# Designing a nanobody against a MoaD/ThiS family protein

A binder at this site must cover the hydrophobic side chains of a β-sheet while also accommodating the charged groups, prolines and exposed backbone of the neighboring loops. The target is a MoaD/ThiS family protein from Chitinophagaceae, and the binder is a 125-residue nanobody. All structures and binding effects described here are computed, not measured.

Target sequence: MDITVLFFGQLAELADTNETVFQSVIDTDALKIQLQQKYPPFADAAYIIAVNKIVTDQNIPLFNGATVALLPPFSGG

Starting nanobody: QVQLVESGGGLVQAGGSLRLSCAASGRTSDLAMVGWFRQAPGKEREFVAAIDLDGDSTYYADSVKGRFTISRDNAKNTVYLQMNSLKPEDTAVYYCAASDFISKDPSRRNIWQYWGQGTQVTVSS

Co-folded model of the target and the binder:
Amino acid sequence: MDITVLFFGQLAELADTNETVFQSVIDTDALKIQLQQKYPPFADAAYIIAVNKIVTDQNIPLFNGATVALLPPFSGG
Amino acid sequence: QVQLVESGGGLVQAGGSLRLSCAASGRTSDLAMVGWFRQAPGKEREFVAAIDLDGDSTYYADSVKGRFTISRDNAKNTVYLQMNSLKPEDTAVYYCAASDFISKDPSRRNIWQYWGQGTQVTVSS
Repeated sequence: MDITVLFFGQLAELADTNETVFQSVIDTDALKIQLQQKYPPFADAAYIIAVNKIVTDQNIPLFNGATVALLPPFSGG
Repeated sequence: QVQLVESGGGLVQAGGSLRLSCAASGRTSDLAMVGWFRQAPGKEREFVAAIDLDGDSTYYADSVKGRFTISRDNAKNTVYLQMNSLKPEDTAVYYCAASDFISKDPSRRNIWQYWGQGTQVTVSS
């Protein structure tokens, strides 16, 4: 089971890439754990998760082929 | 980069109507949501309305439901806010906002990537 993770804005600098693939990630809570394991600065980074372009705040299941975007919180105007 | 330009603000009597426009330009092909926020003096910027550009779902703050209608014209990359039955408490600077991502809670300011400079709406009694 593969999911694609995209890093936006300053998160791409923290990860030193704009894209990676994770395997065996069952939901977004599991992804958060694996992110900080692979990219330690993510333990302290603020980010928003969007699964297949839809922003989510809840733990949701991830299925093979999902695209997960990690976004820095955007400032209003 | 996306630029948003609001127009249509002005002074109107209570009970009147205004139509705001938000024209988007630049790299607009990935836009997924457009919305409106407003800010009265001394208050926080608050959500007014939003439209999901893919599914045409619309969202409204409770204070404007039944009076305001959000719509779009895809041919012109323009989103409109029709404001009817205006009240003095609708007086604010109105800001257009846009995002490449869809949210079921568009009232969250931190999901909006792009913002216009605002247009003043003043409703006199």

Residues are numbered sequentially along each chain, with no antibody numbering scheme. The starting design binds mainly through CDR3 in the model. Its Phe101 lies against the target's Phe8, Ala50, Lys53, Ala69 and Leu71, Ile102 pairs its backbone with the target's Lys53 and Val55, and Arg108 forms a salt bridge with the target's Asp57. Every mutation is in the binder, and each variant is built on and compared with the current lead, initially the starting design.

## 1. Asp54 to Glu

Computed against the starting design, Asp54 to Glu is flat for binding. The binder's Asp54, in CDR2, has no steady contact with the target, while the longer glutamate reaches the target's Lys53 and forms a salt bridge. An exposed ion pair may do little more than repay the cost of displacing water. The mutation is not kept.

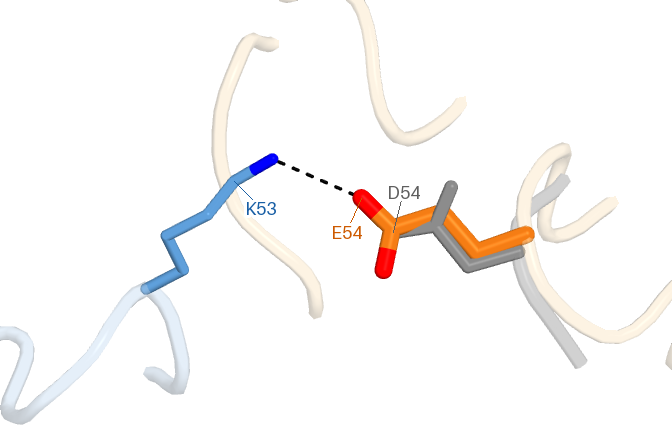
Asp54 to Glu beside the target's Lys53, with the old side chain in gray, the new one in orange and the target residue in blue. Each close-up shows one of several predicted models, with close polar atoms joined by dashes; some don't hold up in repeat predictions, and the text doesn't count them.

## 2. Arg109 to Glu and Asn110 to Gly

Introducing Arg109 to Glu and Asn110 to Gly is predicted to raise binding greatly. In CDR3, Arg109 only grazes the target's Phe74 and Gly76, and Glu109 is similarly slight in its contact with Ser75. Asn110 rests on the target's Ile48 and Pro73 and makes a backbone hydrogen bond with Phe74; Gly110 bonds to the backbone of Pro73 instead. The binder's Arg108 now lies against the target's Ile48, and framework residue Trp115 against Ser75.

Glycine may let the loop settle more closely, but the two mutations arrive together, so neither can take the credit. This variant becomes the current lead.

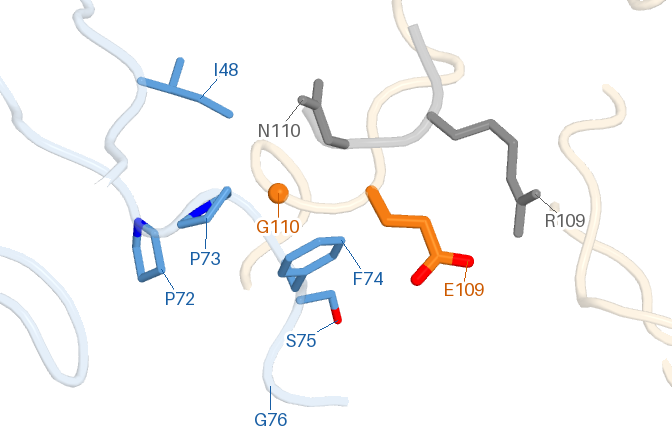
Arg109 to Glu and Asn110 to Gly, with the target's Ile48 and the stretch from Pro72 to Gly76.

## 3. Asp54 to Glu on the new background

Asp54 to Glu is evaluated again, and the resulting binder is predicted to be about as tight as the current lead. This time neither acid makes a steady target contact, which suggests that the earlier salt bridge is a marginal one. Asp54 stays.

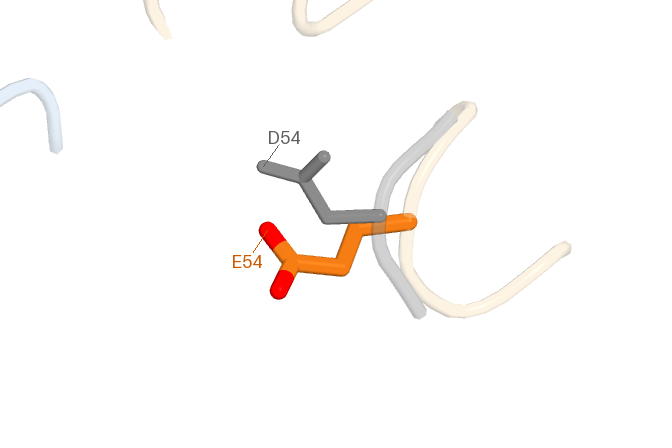
Asp54 to Glu, with no target residue close enough to be drawn.

## 4. Phe101 to Asp

Phe101 to Asp is expected to impair binding severely. The phenyl ring covers the target's Phe8, Ala50, Ala69 and Leu71 and touches Lys53, whereas the aspartate variant cannot be placed on the target with confidence. A short, charged side chain would probably leave this patch uncovered and be costly to bury. Phe101 is retained.

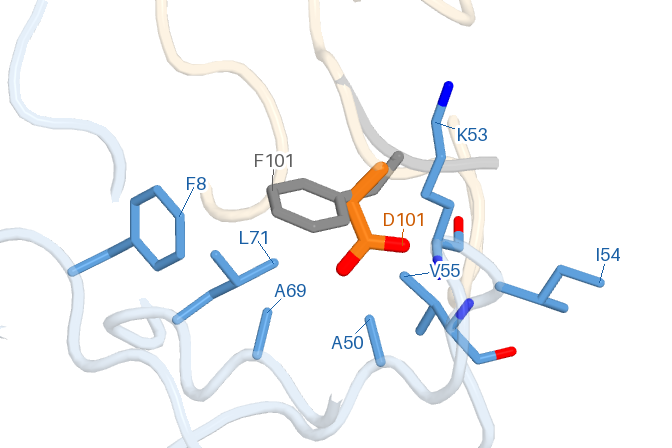
Phe101 to Asp, laid onto the earlier design's pose, among target residues including Phe8, Ala50, Lys53, Ala69 and Leu71.

## 5. Asp100 to Glu

For Asp100 to Glu, the predicted call is improved binding relative to the current lead. Both acids sit in CDR3 at the fringe of the target's Lys53, and the binder's Asp30 loses a backbone hydrogen bond with that lysine. These contacts do not explain the gain. Glu100 is carried forward.

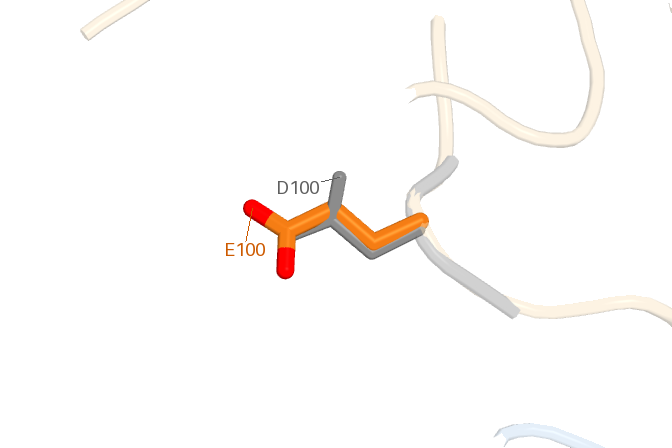
Asp100 to Glu, with no target residue near enough to appear.

## 6. Gly110 to Pro

Gly110 to Pro is expected to weaken binding sharply. Proline presses against the target's Ile48, Pro73 and Phe74, but it has no backbone NH, and glycine's hydrogen bond with Pro73 disappears. The binder's Ser103 also leaves the target's Val55, and Arg108 loses both Ile48 and its salt bridge to Asp57. The rigid ring seems to disturb the loop well beyond its own position. Gly110 stays.

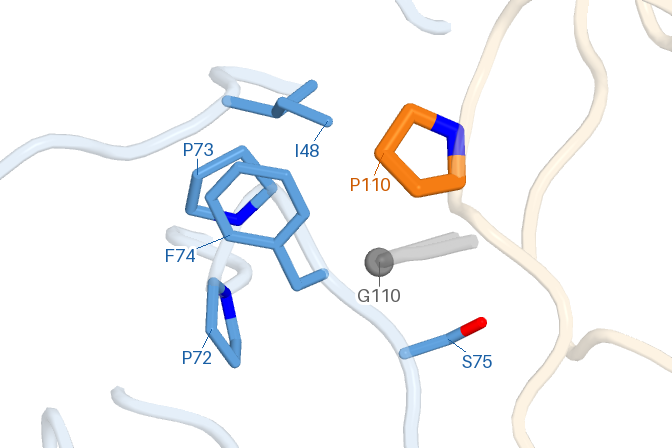
Gly110 to Pro, with the target's Ile48, Pro72, Pro73, Phe74 and Ser75.

## 7. Ile111 to Phe

Modelled against the current lead, Ile111 to Phe is strongly negative for binding. This CDR3 isoleucine lightly brushes the target's Ile48, Val55 and Leu71. Phenylalanine makes firmer contact with Val55, but the binder's Glu109 loses the backbone hydrogen bond it has with the target's Ser75 in the current lead. The ring may be too bulky for the loop to seat properly, and it is not kept.

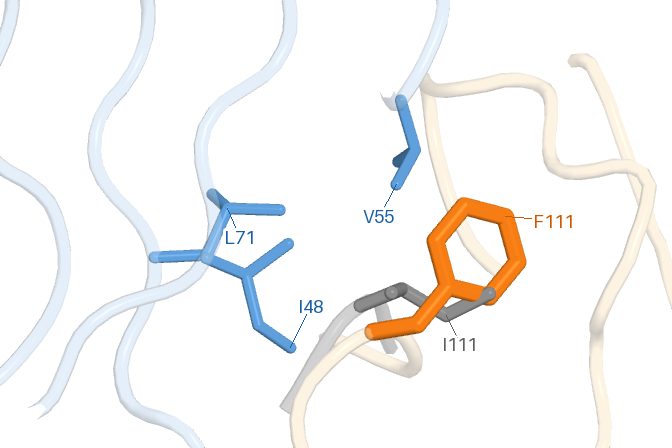
Ile111 to Phe, facing the target's Ile48, Val55 and Leu71.

## 8. Phe101 to Tyr

Introducing Phe101 to Tyr is predicted to lower binding substantially. Tyrosine touches the same target residues as phenylalanine, and the binder's Glu100 even gains a salt bridge with the target's Lys53, so no lost contact accounts for the result. One possibility is that the added hydroxyl is crowded, or lacks a polar partner, on this largely nonpolar surface. The current lead is unchanged.

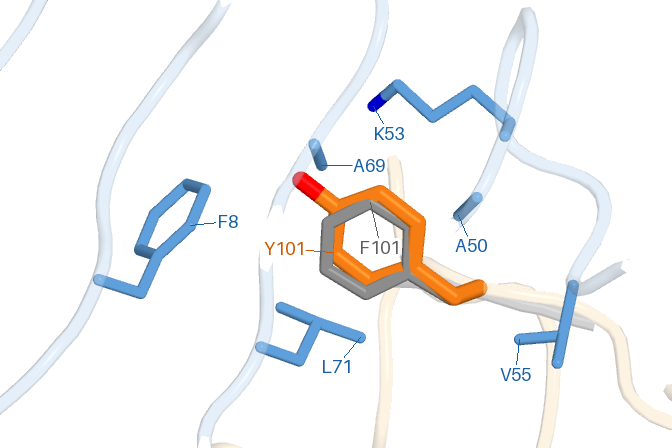
Phe101 to Tyr, with the target's Phe8, Ala50, Lys53, Val55, Ala69 and Leu71.

## 9. Phe101 to Ser and Glu109 to Tyr

With Phe101 to Ser and Glu109 to Tyr, the binder is predicted to be far looser than the current lead. No reliable pose emerges, so neither the hydrophobic contacts at 101 nor the bond from 109 to the target's Ser75 can be traced. Losing the phenyl ring is a plausible cause, given the other substitutions there, but this variant cannot separate the two mutations. Both are dropped.

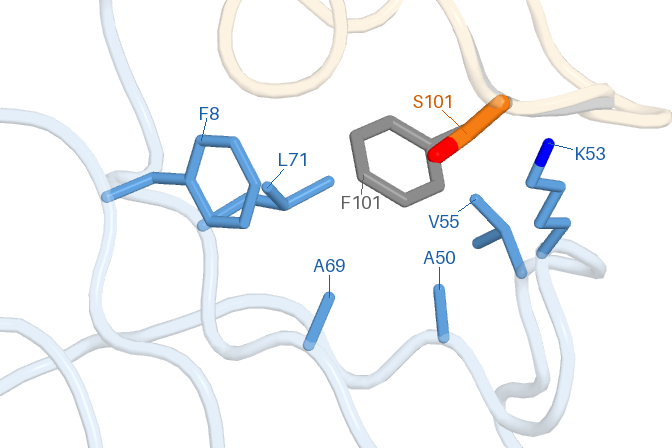
Phe101 to Ser, laid onto the earlier design's pose, with the target's Phe8, Ala50, Lys53, Val55, Ala69 and Leu71.

## 10. Ser103 to Leu

Ser103 to Leu is computed to impair binding heavily. The small CDR3 serine sits against the target's Val55, and with leucine the model finds no dependable arrangement of the complex. Leucine would seem a natural partner for valine, but there may be no room for it so close to the backbone pairing at 102. Ser103 stays.

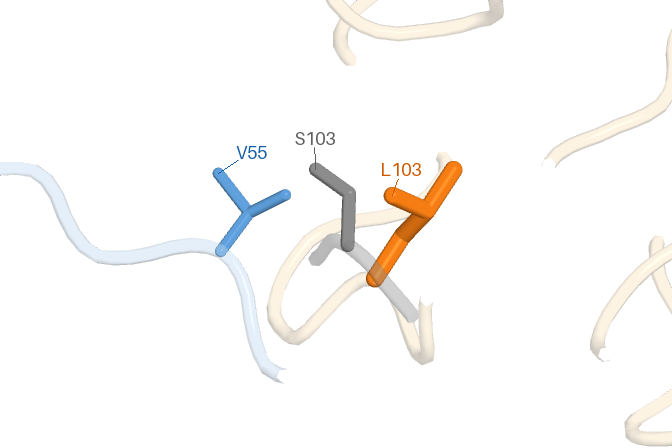
Ser103 to Leu, next to the target's Val55.

## 11. Ile102 to Leu

For Ile102 to Leu, predicted binding is essentially unchanged from the current lead. Both residues make backbone hydrogen bonds with the target's Lys53 and Val55, bonds that need no particular side chain. The binder's Trp112 loses a backbone hydrogen bond with the target's Ser75 at no evident net cost. Ile102 is retained.

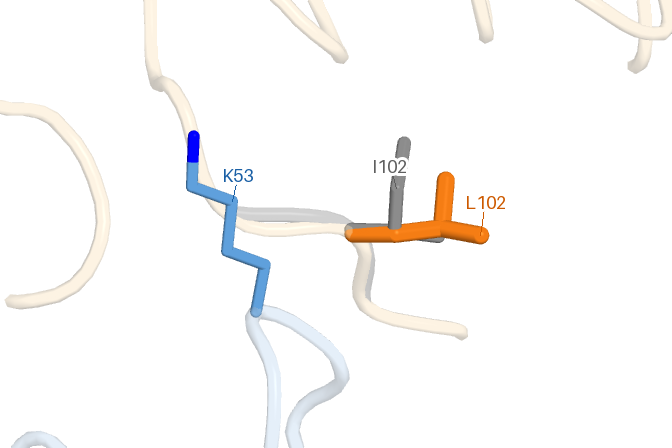
Ile102 to Leu, near the target's Lys53.

## 12. Ile102 to Asn

Ile102 to Asn is expected to leave binding about the same. The backbone pairing with the target's Lys53 and Val55 survives the switch to a polar side chain, and the binder's Asp30 gains a salt bridge with Lys53. Together with the leucine variant, this suggests that position 102 contributes mainly through its main chain. The mutation is not adopted.

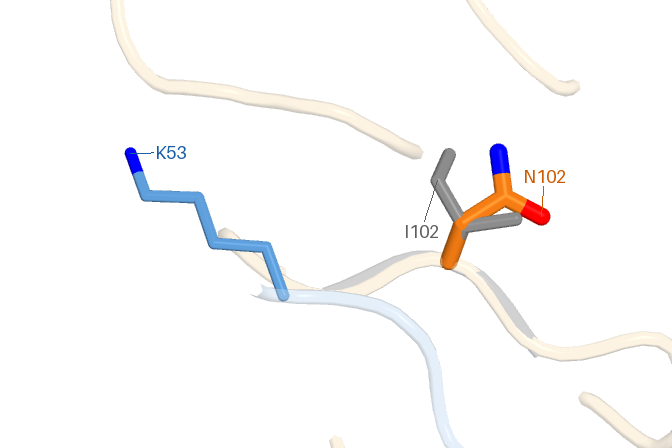
Ile102 to Asn, near the target's Lys53.

## 13. Glu109 to Tyr

Computed against the current lead, Glu109 to Tyr alone is negative for binding. Glu109 has a backbone hydrogen bond with the target's Ser75, whereas tyrosine only skims Phe74, and the binder's Trp112 loses its bond with Ser75 too. The ring may shift the loop away from the target's tail. The loss is smaller than in variant 9, which implies that Phe101 to Ser adds damage there. Glu109 stays.

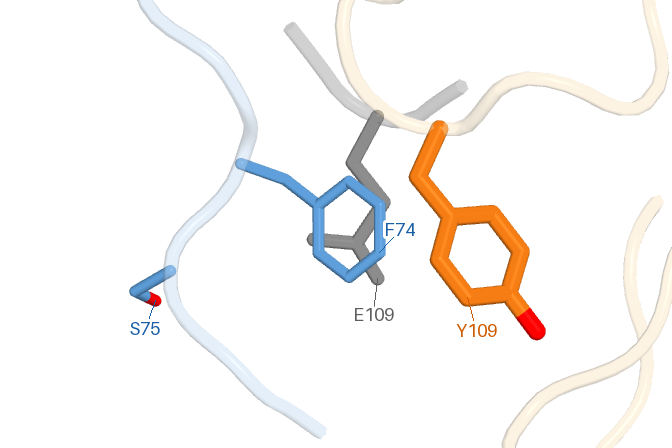
Glu109 to Tyr, with the target's Phe74 and Ser75.

## 14. Ser103 to Met and Gln113 to Tyr

Introducing Ser103 to Met and Gln113 to Tyr is predicted to lower binding drastically. In the current lead, Ser103 touches the target's Val55 and Gln113, also in CDR3, lies against the target's Phe8. With both side chains enlarged, the binder's placement becomes uncertain. Either mutation could be responsible, and neither is kept.

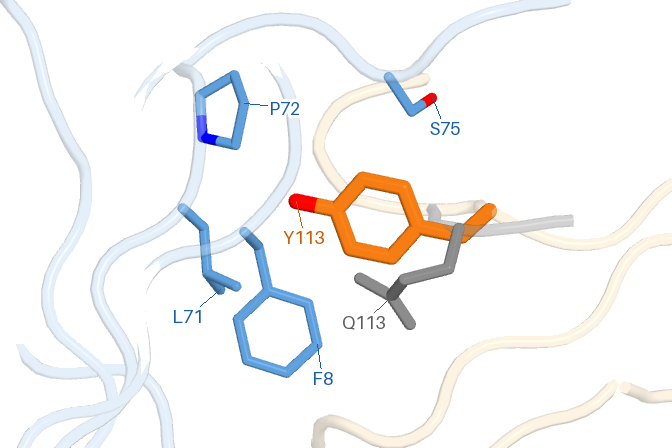
Gln113 to Tyr, with the target's Phe8, Leu71, Pro72 and Ser75.

## 15. Ala32 to Leu

With Ala32 to Leu, the binder is predicted to be tighter than the current lead. Ala32, in CDR1, makes no steady target contact, while leucine reaches far enough to rest on the target's Lys53. Lysine carries a hydrocarbon chain beneath its charged tip, and covering that chain probably supplies the gain. This variant becomes the current lead.

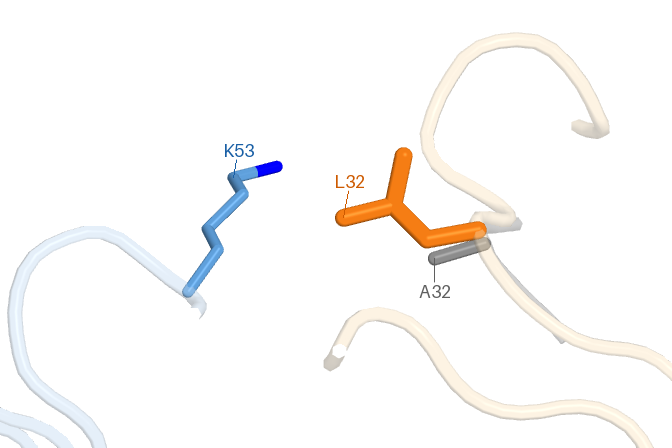
Ala32 to Leu, beside the target's Lys53.

## 16. Asp30 to Gln and Leu32 to Trp

Asp30 to Gln together with Leu32 to Trp is expected to impair binding. In CDR1, Asp30 has a glancing contact with the target's Lys53 that glutamine does not maintain, while tryptophan lies on Lys53 as leucine does. The cost could come from removing a negative charge near the lysine, from the larger ring, or from both. Asp30 and Leu32 stay.

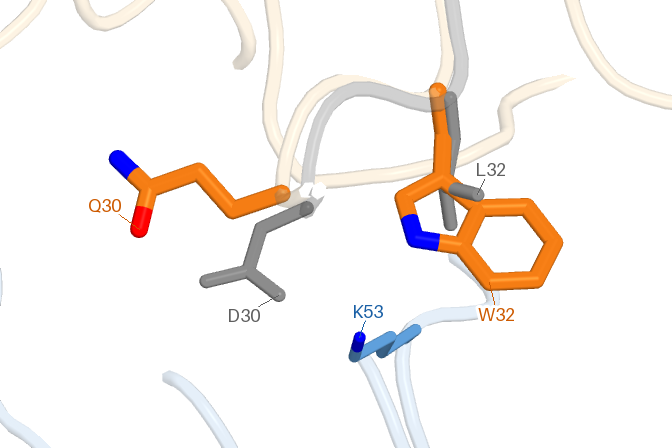
Asp30 to Gln and Leu32 to Trp, around the target's Lys53.

## 17. Ser103 to Met

For Ser103 to Met alone, the predicted call is much weaker binding than the current lead. Methionine still touches the target's Val55, and the binder's Ile111 gains contact with the target's Ile48, but Gln113 comes away from Phe8. As with leucine, extra bulk here seems to push the loop out of position. This could also account for variant 14, leaving the effect of Tyr113 unknown. Ser103 is retained.

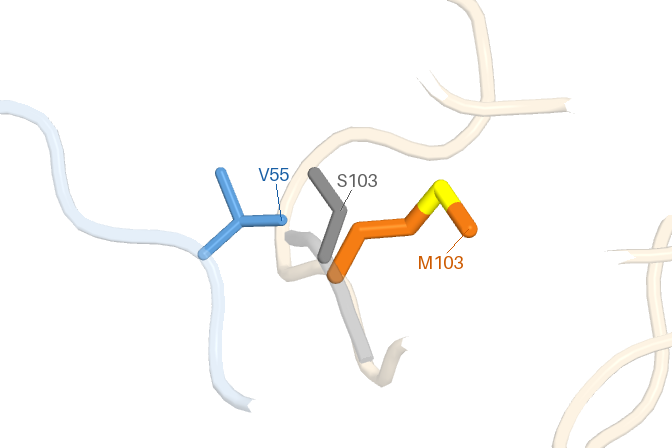
Ser103 to Met, against the target's Val55.

## What the predictions favor for this target

The best design overall is variant 15, which carries Ala32 to Leu, Asp100 to Glu, Arg109 to Glu and Asn110 to Gly. Its interface is modelled with confidence, and it is predicted to bind far better than the starting design.

Final nanobody: QVQLVESGGGLVQAGGSLRLSCAASGRTSDLLMVGWFRQAPGKEREFVAAIDLDGDSTYYADSVKGRFTISRDNAKNTVYLQMNSLKPEDTAVYYCAASEFISKDPSREGIWQYWGQGTQVTVSS

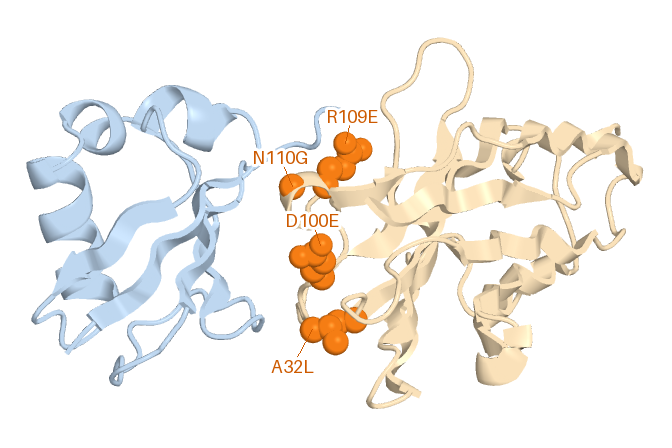
The whole final complex, with the target in pale blue, the binder in pale orange and the side chains that differ from the start as orange spheres.

The predictions favor a closely fitted CDR3, with phenylalanine at 101 over the target's Phe8, Ala50, Ala69 and Leu71. Position 102 supplies backbone pairing with the target's Lys53 and Val55 and tolerates isoleucine, leucine or asparagine. Small serine suits 103 beside Val55, flexible glycine suits 110 against the Pro73 backbone, and isoleucine suits 111 beside Leu71. Glutamate is preferred to aspartate at 100 and to tyrosine at 109, and leucine at 32 adds cover for the target's Lys53.

The binder's Arg108 contacts the target's Ile48 and Asp57, Gln113 contacts Phe8, and Trp115 contacts Ser75 and Gly77, although no variant tests these three individually. The predictions argue against polar groups at 101, larger side chains at 103, proline at 110 and an aromatic ring at 111. They also give little reason to pursue salt bridges to the target's Lys53, since no variant that gains one improves on its lead.